Client: What is the target, and where does the binder sit?

Consultant: It is a polymerase nucleotidyl transferase domain-containing protein from the PVC bacterial group, possibly just one domain. The site spans a helix carrying leucine, arginine and tryptophan, a neighbouring strand, an acidic loop and a pair of phenylalanines. All structures and outcomes here are computed, not measured.

Client: The target sequence is: MLENLPAPLLPHADALRQCLEAFDRVMPVQAVYLFGSYARGDARPDSDVDLCIVSEGAERQLEAAARLRHVMWDIWPRPSFTLVPIAPGRLAEKKSCGDHFFKTVLEEGIRLASKN

The starting minibinder, our first template, is: MEDILEELERLRRKVERRIEEAPTPYQRRIFESLKREVEILIEEARRGKIDEELYRAVRKLDEKIEVAAVIYLIAPYGLDNPDEYIEFFRRLQ

This is the structural model for those sequences.
């Protein structure tokens, strides 16, 4: 399920797994990319774990972000997350038009999970 | 969830980082407003007003901070759904 997890996140592997399973129960999770400081290798202990959640259920990105946040509220202990959801079709469009943020996620990010 | 003050302090640090990293005055003002909300709840918790209303307020505030962070991350490069963006900021007021 989880793959390519950087060493600093290995102590959090069970919490990550539980969160991804909770996300998948409320919307299909097609892929998960780690981005930001943990992907770059310059994270601090208090840094967020930045995840891009690719899901058909994320057409309304802000509602999806809130919903994913809600379902993991009681999963503890866990690291602090920032969750950026995006639908697969939208991600493909962002890639094709050269969107800077999602280009960075796809090029510099670490794929932690795919095709649940 | 274990110690509400500890959770509120974590939220304050997260928002302070967002303020420092904000690329625009709009984003900075959003996080500054959220920081004021966190500080109000910290003060209430320190006075011993730790009840169900406080827990609900903290959950809601955590959600607002998350949504604002998503906007921060993608808004410099454009949002696909402008109605969603407008709706979020309307709710902040």
């Amino acid at each position: 399920m989880l793959e390519n997890l950087p060493a600093p996140l290995l102590p959090h592997a069970d919490a990550l797994r539980q969160c991804l399973e909770a996300f998948d129960r409320v919307m299909p999770v097609q892929a998960v990319y780690l981005f930001g400081s943990y992907a770059r290798g310059d994270a601090r202990p208090d840094s967020d774990v930045d995840l891009c959640i690719v899901s058909e259920g994320a057409e309304r990105q802000l509602e999806a972000a809130a919903r994913l946040r809600h379902v993991m509220w009681d999963i503890w202990p866990r690291p602090s997350f920032t969750l950026v959801p995006i639908a697969p079709g939208r991600l493909a469009e962002k890639k094709s038009c050269g969107d800077h943020f999602f280009k960075t996620v796809l090029e510099e990010g670490i794929r932690l999970a795919s095709k649940n | 969830m274990e110690d509400i003050l500890e959770e509120l302090e974590r939220l304050r640090r997260k928002v302070e980082r967002r303020i420092e990293e904000a690329p625009t005055p709009y984003q900075r003002r959003i996080f500054e407003s959220l920081k004021r909300e966190v500080e109000i709840l910290i003060e209430e918790a320190r006075r011993g007003k730790i009840d169900e209303e406080l827990y609900r307020a903290v959950r809601k505030l955590d959600e607002k901070i998350e949504v604002a962070a998503v906007i921060y991350l993608i808004a410099p490069y454009g949002l696909d759904n402008p109605d969603e963006y407008i709706e979020f900021f309307r709710r902040l007021q």

What does p.Lys14Phe with p.Arg18Tyr do in the binder's first helix?

Consultant: Predicted affinity falls sharply. Both original residues form salt bridges with target Asp48 and hydrogen bonds to the strand at Phe81 or Thr82. Aromatic rings cannot replace that charge pairing, which may explain why no reliable pose emerges.

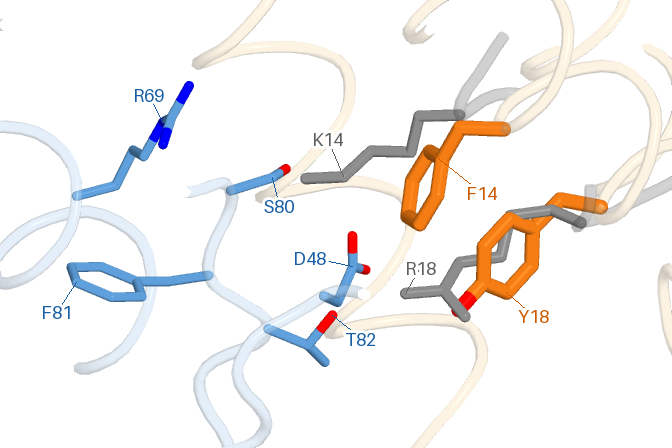
Binder p.Lys14Phe and p.Arg18Tyr near target Asp48, Phe81 and Thr82, with old side chains gray, new ones orange and target residues blue. The close-ups each come from a single predicted structure, whose polar contacts are dashed; the discussion ignores those that don't recur across predictions.

Client: And p.Glu66Leu with p.Val67Gln, in the third helix?

Consultant: This mutant is predicted to bind far more weakly, with no dependable placement. Leucine cannot reproduce Glu66's salt bridge to target Arg69 or its hydrogen bond to the Leu83 backbone. Glutamine brings polarity where Val67 meets target Leu62 and Ala66. Either could hurt.

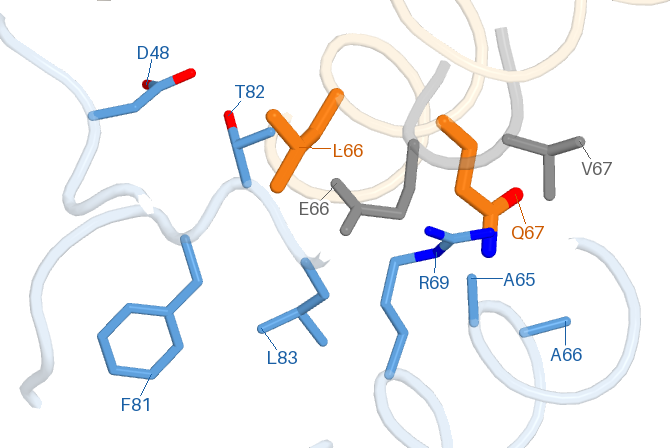
Binder p.Glu66Leu and p.Val67Gln near target Ala66, Arg69 and Leu83.

Client: What about p.Glu66His alone?

Consultant: Predicted affinity holds about level. Histidine loses the salt bridge but rests against target Arg69 and Leu83 and keeps the backbone hydrogen bond. A negative charge here seems dispensable.

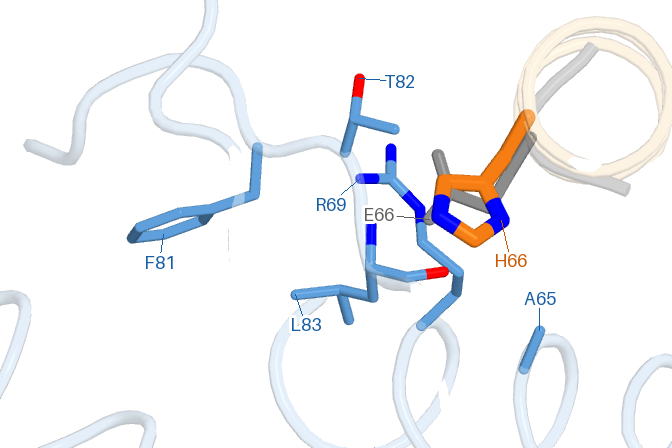
Binder p.Glu66His beside target Arg69 and Leu83.

Client: And p.Arg17Lys, in the first helix?

Consultant: It is predicted to bind about as well. Arginine pairs with target Asp46 and Asp48, while lysine makes no lasting contact, so those bridges apparently add little.

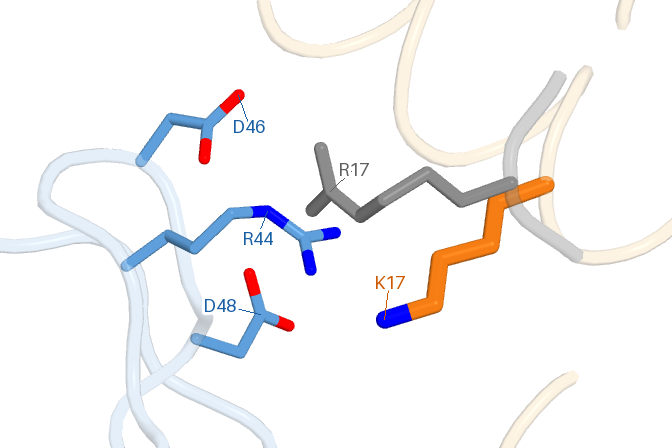
Binder p.Arg17Lys near target Asp46 and Asp48.

Client: How about p.Met1Leu with p.Leu73Asn?

Consultant: Predicted affinity falls steeply, and the pose becomes uncertain. In the template, Met1 touches target Trp73, and third-helix Leu73 touches target Phe101. Polar asparagine plausibly suits that aromatic neighbour poorly, but the edits are not separated.

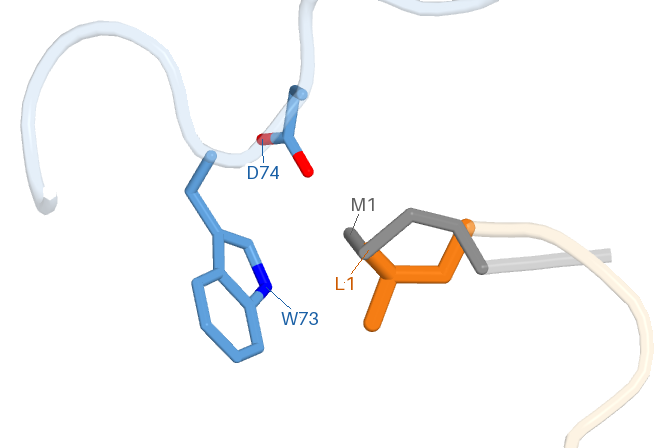
Binder p.Met1Leu near target Trp73 and Asp74.

Client: Suppose p.Arg17Lys comes with p.Glu63Gln?

Consultant: The mutant is predicted to bind more weakly, without a clear pose. Lysine alone is tolerated, which implicates glutamine or the combination. Glu63's packing against target Ala66 does not explain the loss.

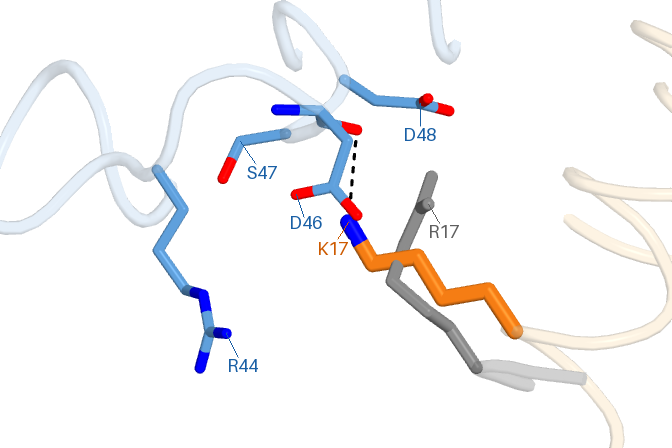
Binder p.Arg17Lys near target Arg44, Asp46 and Asp48.

Client: What of p.Glu66Arg with p.Phe88Val?

Consultant: Predicted affinity falls a long way, and docking is unresolved. Arginine would face target Arg69, probably replacing attraction with repulsion. Fourth-helix Phe88 only grazes target Leu62, though shrinking it could also matter.

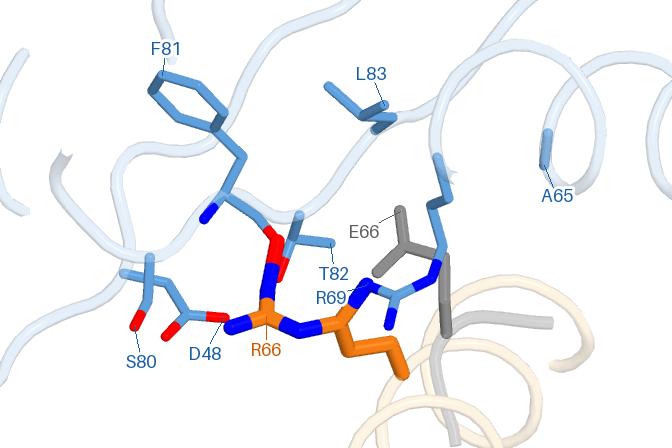
Binder p.Glu66Arg near target Arg69 and Leu83.

Client: And p.Met1Ile with p.Lys14Gln?

Consultant: Here predicted affinity falls, with no trustworthy pose. Glutamine lacks the charge that pairs Lys14 with target Asp48, while isoleucine reshapes the residue touching target Trp73. Neither can be blamed alone.

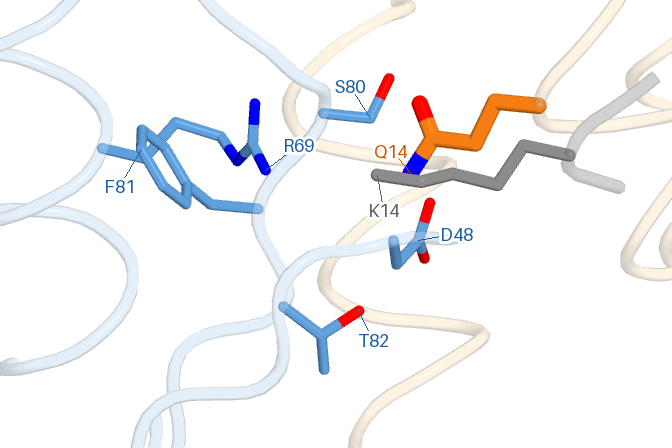
Binder p.Lys14Gln near target Asp48, Arg69 and Phe81.

Client: What does p.Leu73Phe with p.Phe88Leu give?

Consultant: Essentially unchanged predicted affinity. The new ring keeps target Phe101 and also reaches Phe35, Thr82 and Val84, while binder Leu88 makes no steady contact. Broader packing brings no net gain in this pair.

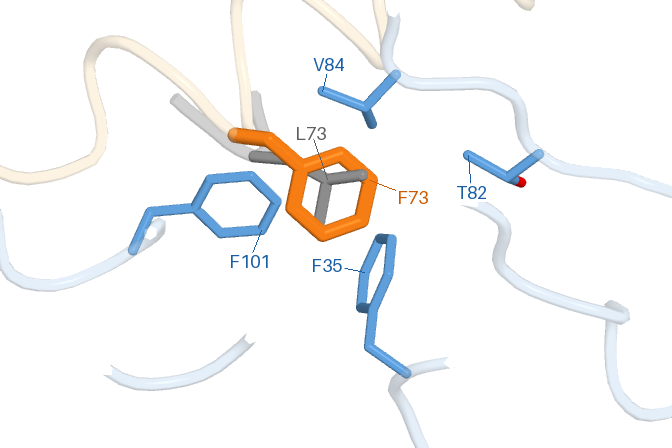
Binder p.Leu73Phe among target Phe35, Thr82, Val84 and Phe101.

Client: And p.Glu66Arg with p.Val67Tyr?

Consultant: It is predicted to bind much more weakly, and no convincing complex forms. Arginine again may repel target Arg69, and tyrosine may crowd the space valine fills beside target Leu62 and Ala66.

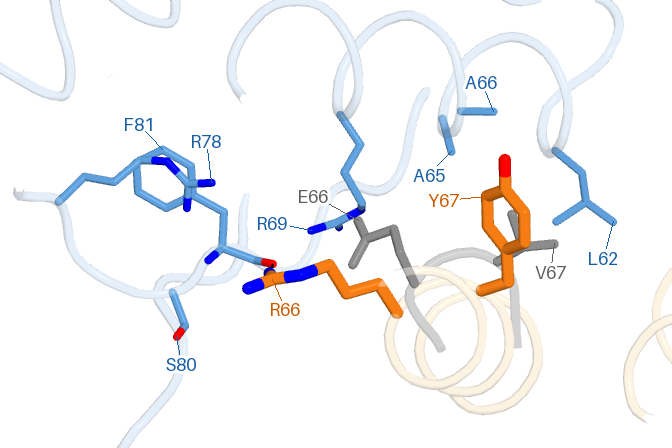
Binder p.Glu66Arg and p.Val67Tyr near target Leu62, Ala66 and Arg69.

Client: How does p.Glu63Asp with p.Glu66Pro fare?

Consultant: Predicted affinity falls heavily, leaving the pose in doubt. Aspartate shortens the side chain touching target Ala66. Proline cannot make glutamate's bonds to target Arg69 and Leu83, and tends to disrupt helices.

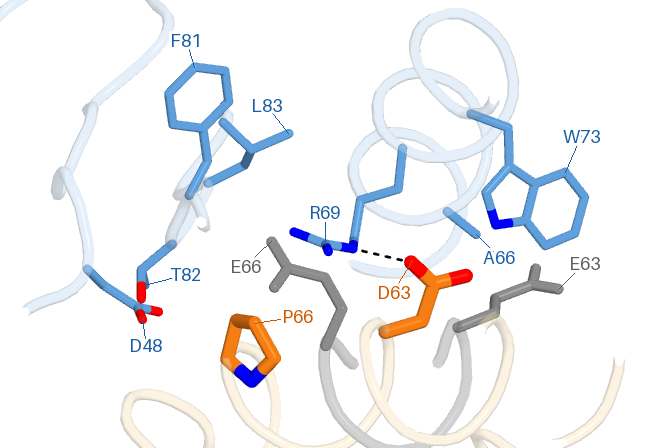
Binder p.Glu63Asp and p.Glu66Pro near target Ala66, Arg69 and Leu83.

Client: What about p.Arg18Thr with p.Glu66Phe?

Consultant: The pair is predicted to bind far more weakly, with no settled orientation. Threonine cannot form Arg18's salt bridge with target Asp48, and phenylalanine's ring cannot hydrogen-bond to the Leu83 backbone. Both losses may contribute.

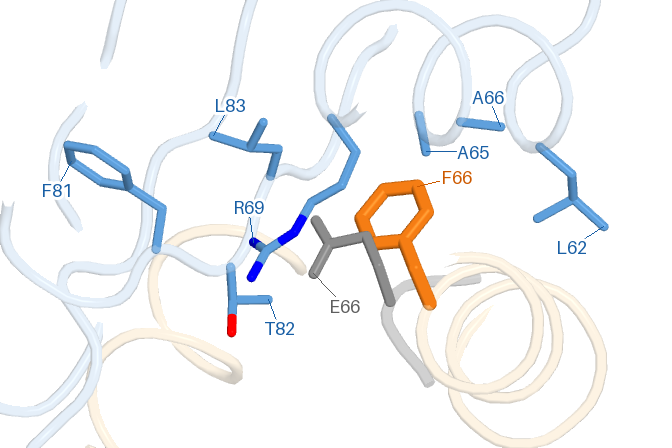
Binder p.Glu66Phe, laid onto the earlier design's pose, near target Arg69 and Leu83.

Client: And p.Arg59Met with p.Leu73Tyr, both in the third helix?

Consultant: Predicted affinity barely moves. Methionine gives up the salt bridge to target Asp74, keeps Trp73 and adds His70. Tyrosine reaches the same patch around target Phe101 as phenylalanine, suggesting room for a ring but no need for one.

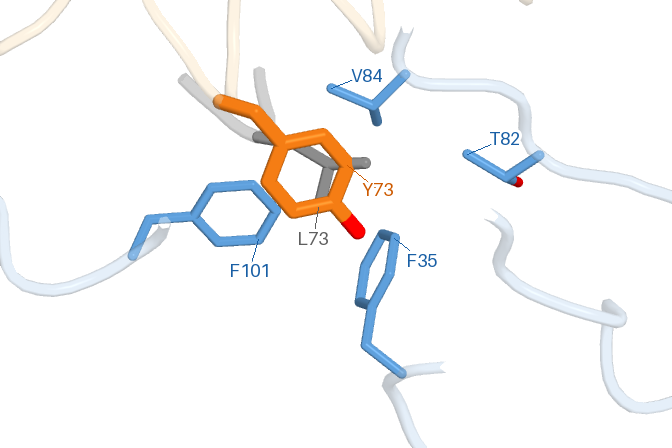
Binder p.Leu73Tyr among target Phe35, Thr82, Val84 and Phe101.

Client: What does p.Arg10Met do in the first helix?

Consultant: It is predicted to bind more tightly, and becomes the template. Arginine only brushes target Trp76, whereas methionine nestles against Trp76, Pro79 and Ser80. A flexible, uncharged chain probably suits this largely nonpolar patch. Binder Ile4 and Glu7 also gain contact with target Trp73, and Glu7 pairs with target Arg78.

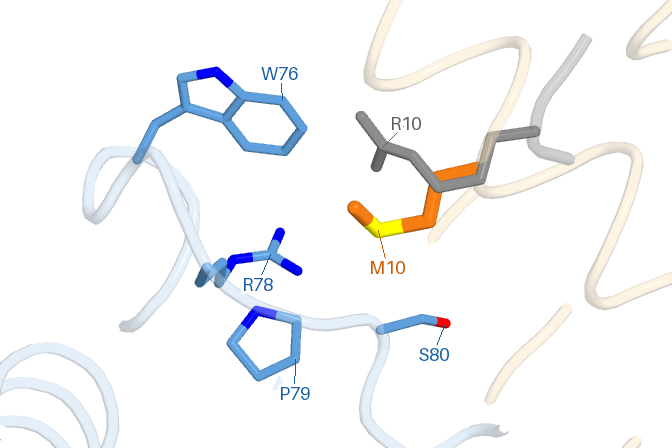
Binder p.Arg10Met beside target Trp76, Pro79 and Ser80.

Client: And p.Glu66Pro on that template?

Consultant: Predicted affinity falls drastically, with no credible pose. Proline alone is enough, presumably by distorting the helix and removing glutamate's bonds to target Arg69 and Leu83.

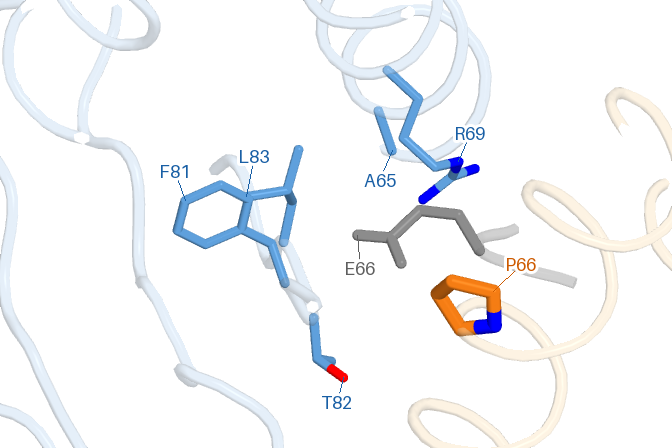
Binder p.Glu66Pro near target Arg69, Thr82 and Leu83.

Client: What about p.Glu66Asn with p.Asp80Ala, in the loop after the third helix?

Consultant: This mutant is predicted to bind far more tightly, and is the new template. Asparagine replaces the salt bridge to target Arg69 with a hydrogen bond and keeps the bond to Leu83's backbone. Alanine gives up salt bridges to target Arg90 and Lys94, while its backbone bonds to Gln61. Elsewhere, binder Glu20 and Asp83 gain bridges to target Arg44 and Arg60, respectively, and binder Lys14 loses its bridge to Asp48. The interface may settle into a better fit, but neither edit earns sole credit.

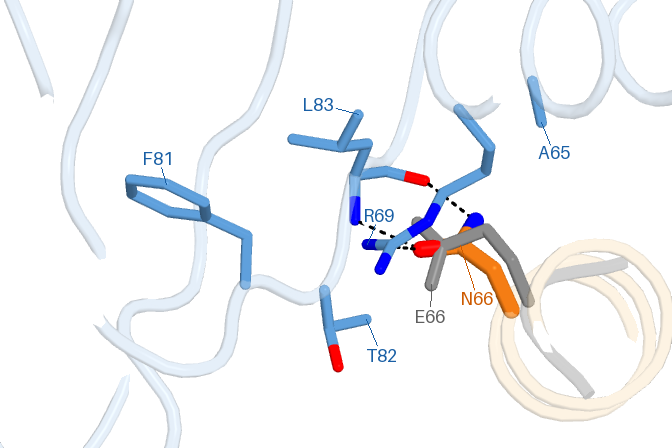
Binder p.Glu66Asn beside target Arg69 and Leu83.

Client: And p.Glu63Ile with p.Asn81His, in the third helix and that loop?

Consultant: Predicted affinity rises, so both carry forward. Isoleucine lies against target Ala66 and Arg69, as glutamate does in the template, perhaps suiting their nonpolar portions better. Histidine packs against and hydrogen-bonds to target Arg60, which asparagine scarcely reaches. Binder Glu20 loses its bridge to Arg44. Either edit could supply the gain.

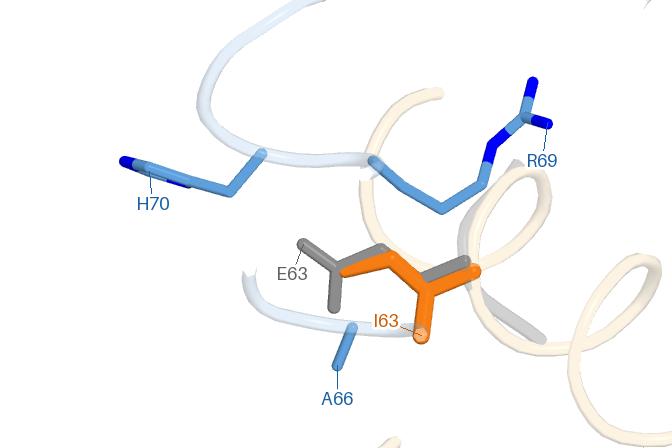
Binder p.Glu63Ile near target Ala66, Arg69 and His70.

Client: Which design is best overall?

Consultant: That one, combining p.Arg10Met, p.Glu63Ile, p.Glu66Asn, p.Asp80Ala and p.Asn81His. It is predicted to bind far more tightly than the start, with a confidently modelled interface.

Its sequence is: MEDILEELEMLRRKVERRIEEAPTPYQRRIFESLKREVEILIEEARRGKIDEELYRAVRKLDIKINVAAVIYLIAPYGLAHPDEYIEFFRRLQ

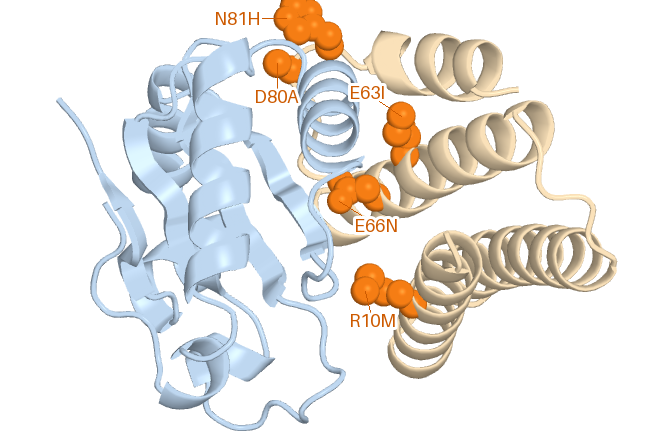
The final complex, with the target pale blue, the binder pale orange and side chains differing from the start as orange spheres.

Client: So what does this target want from a binder?

Consultant: The predictions favor methionine at binder position 10, against target Trp76 and Pro79, the only gain traced to a single edit. At 66 they favor a polar side chain that bonds to target Leu83's backbone beside Arg69, best of all asparagine accompanied by Ala80. They also favor Ile63 together with His81, the latter meeting target Arg60.

Binder Val67, Val70 and Ile71 cover target Leu62, and Leu73 and Ile74 cover Phe101, so nonpolar chains seem appropriate there, with rings tolerated at 73. Lys14 and Arg18, near target Asp48 and the strand, look worth keeping, while position 17 accepts lysine.

The predictions clearly disfavor proline at 66. On weaker evidence from paired edits, they also discourage arginine, leucine or phenylalanine there, glutamine or tyrosine at 67, and asparagine at 73.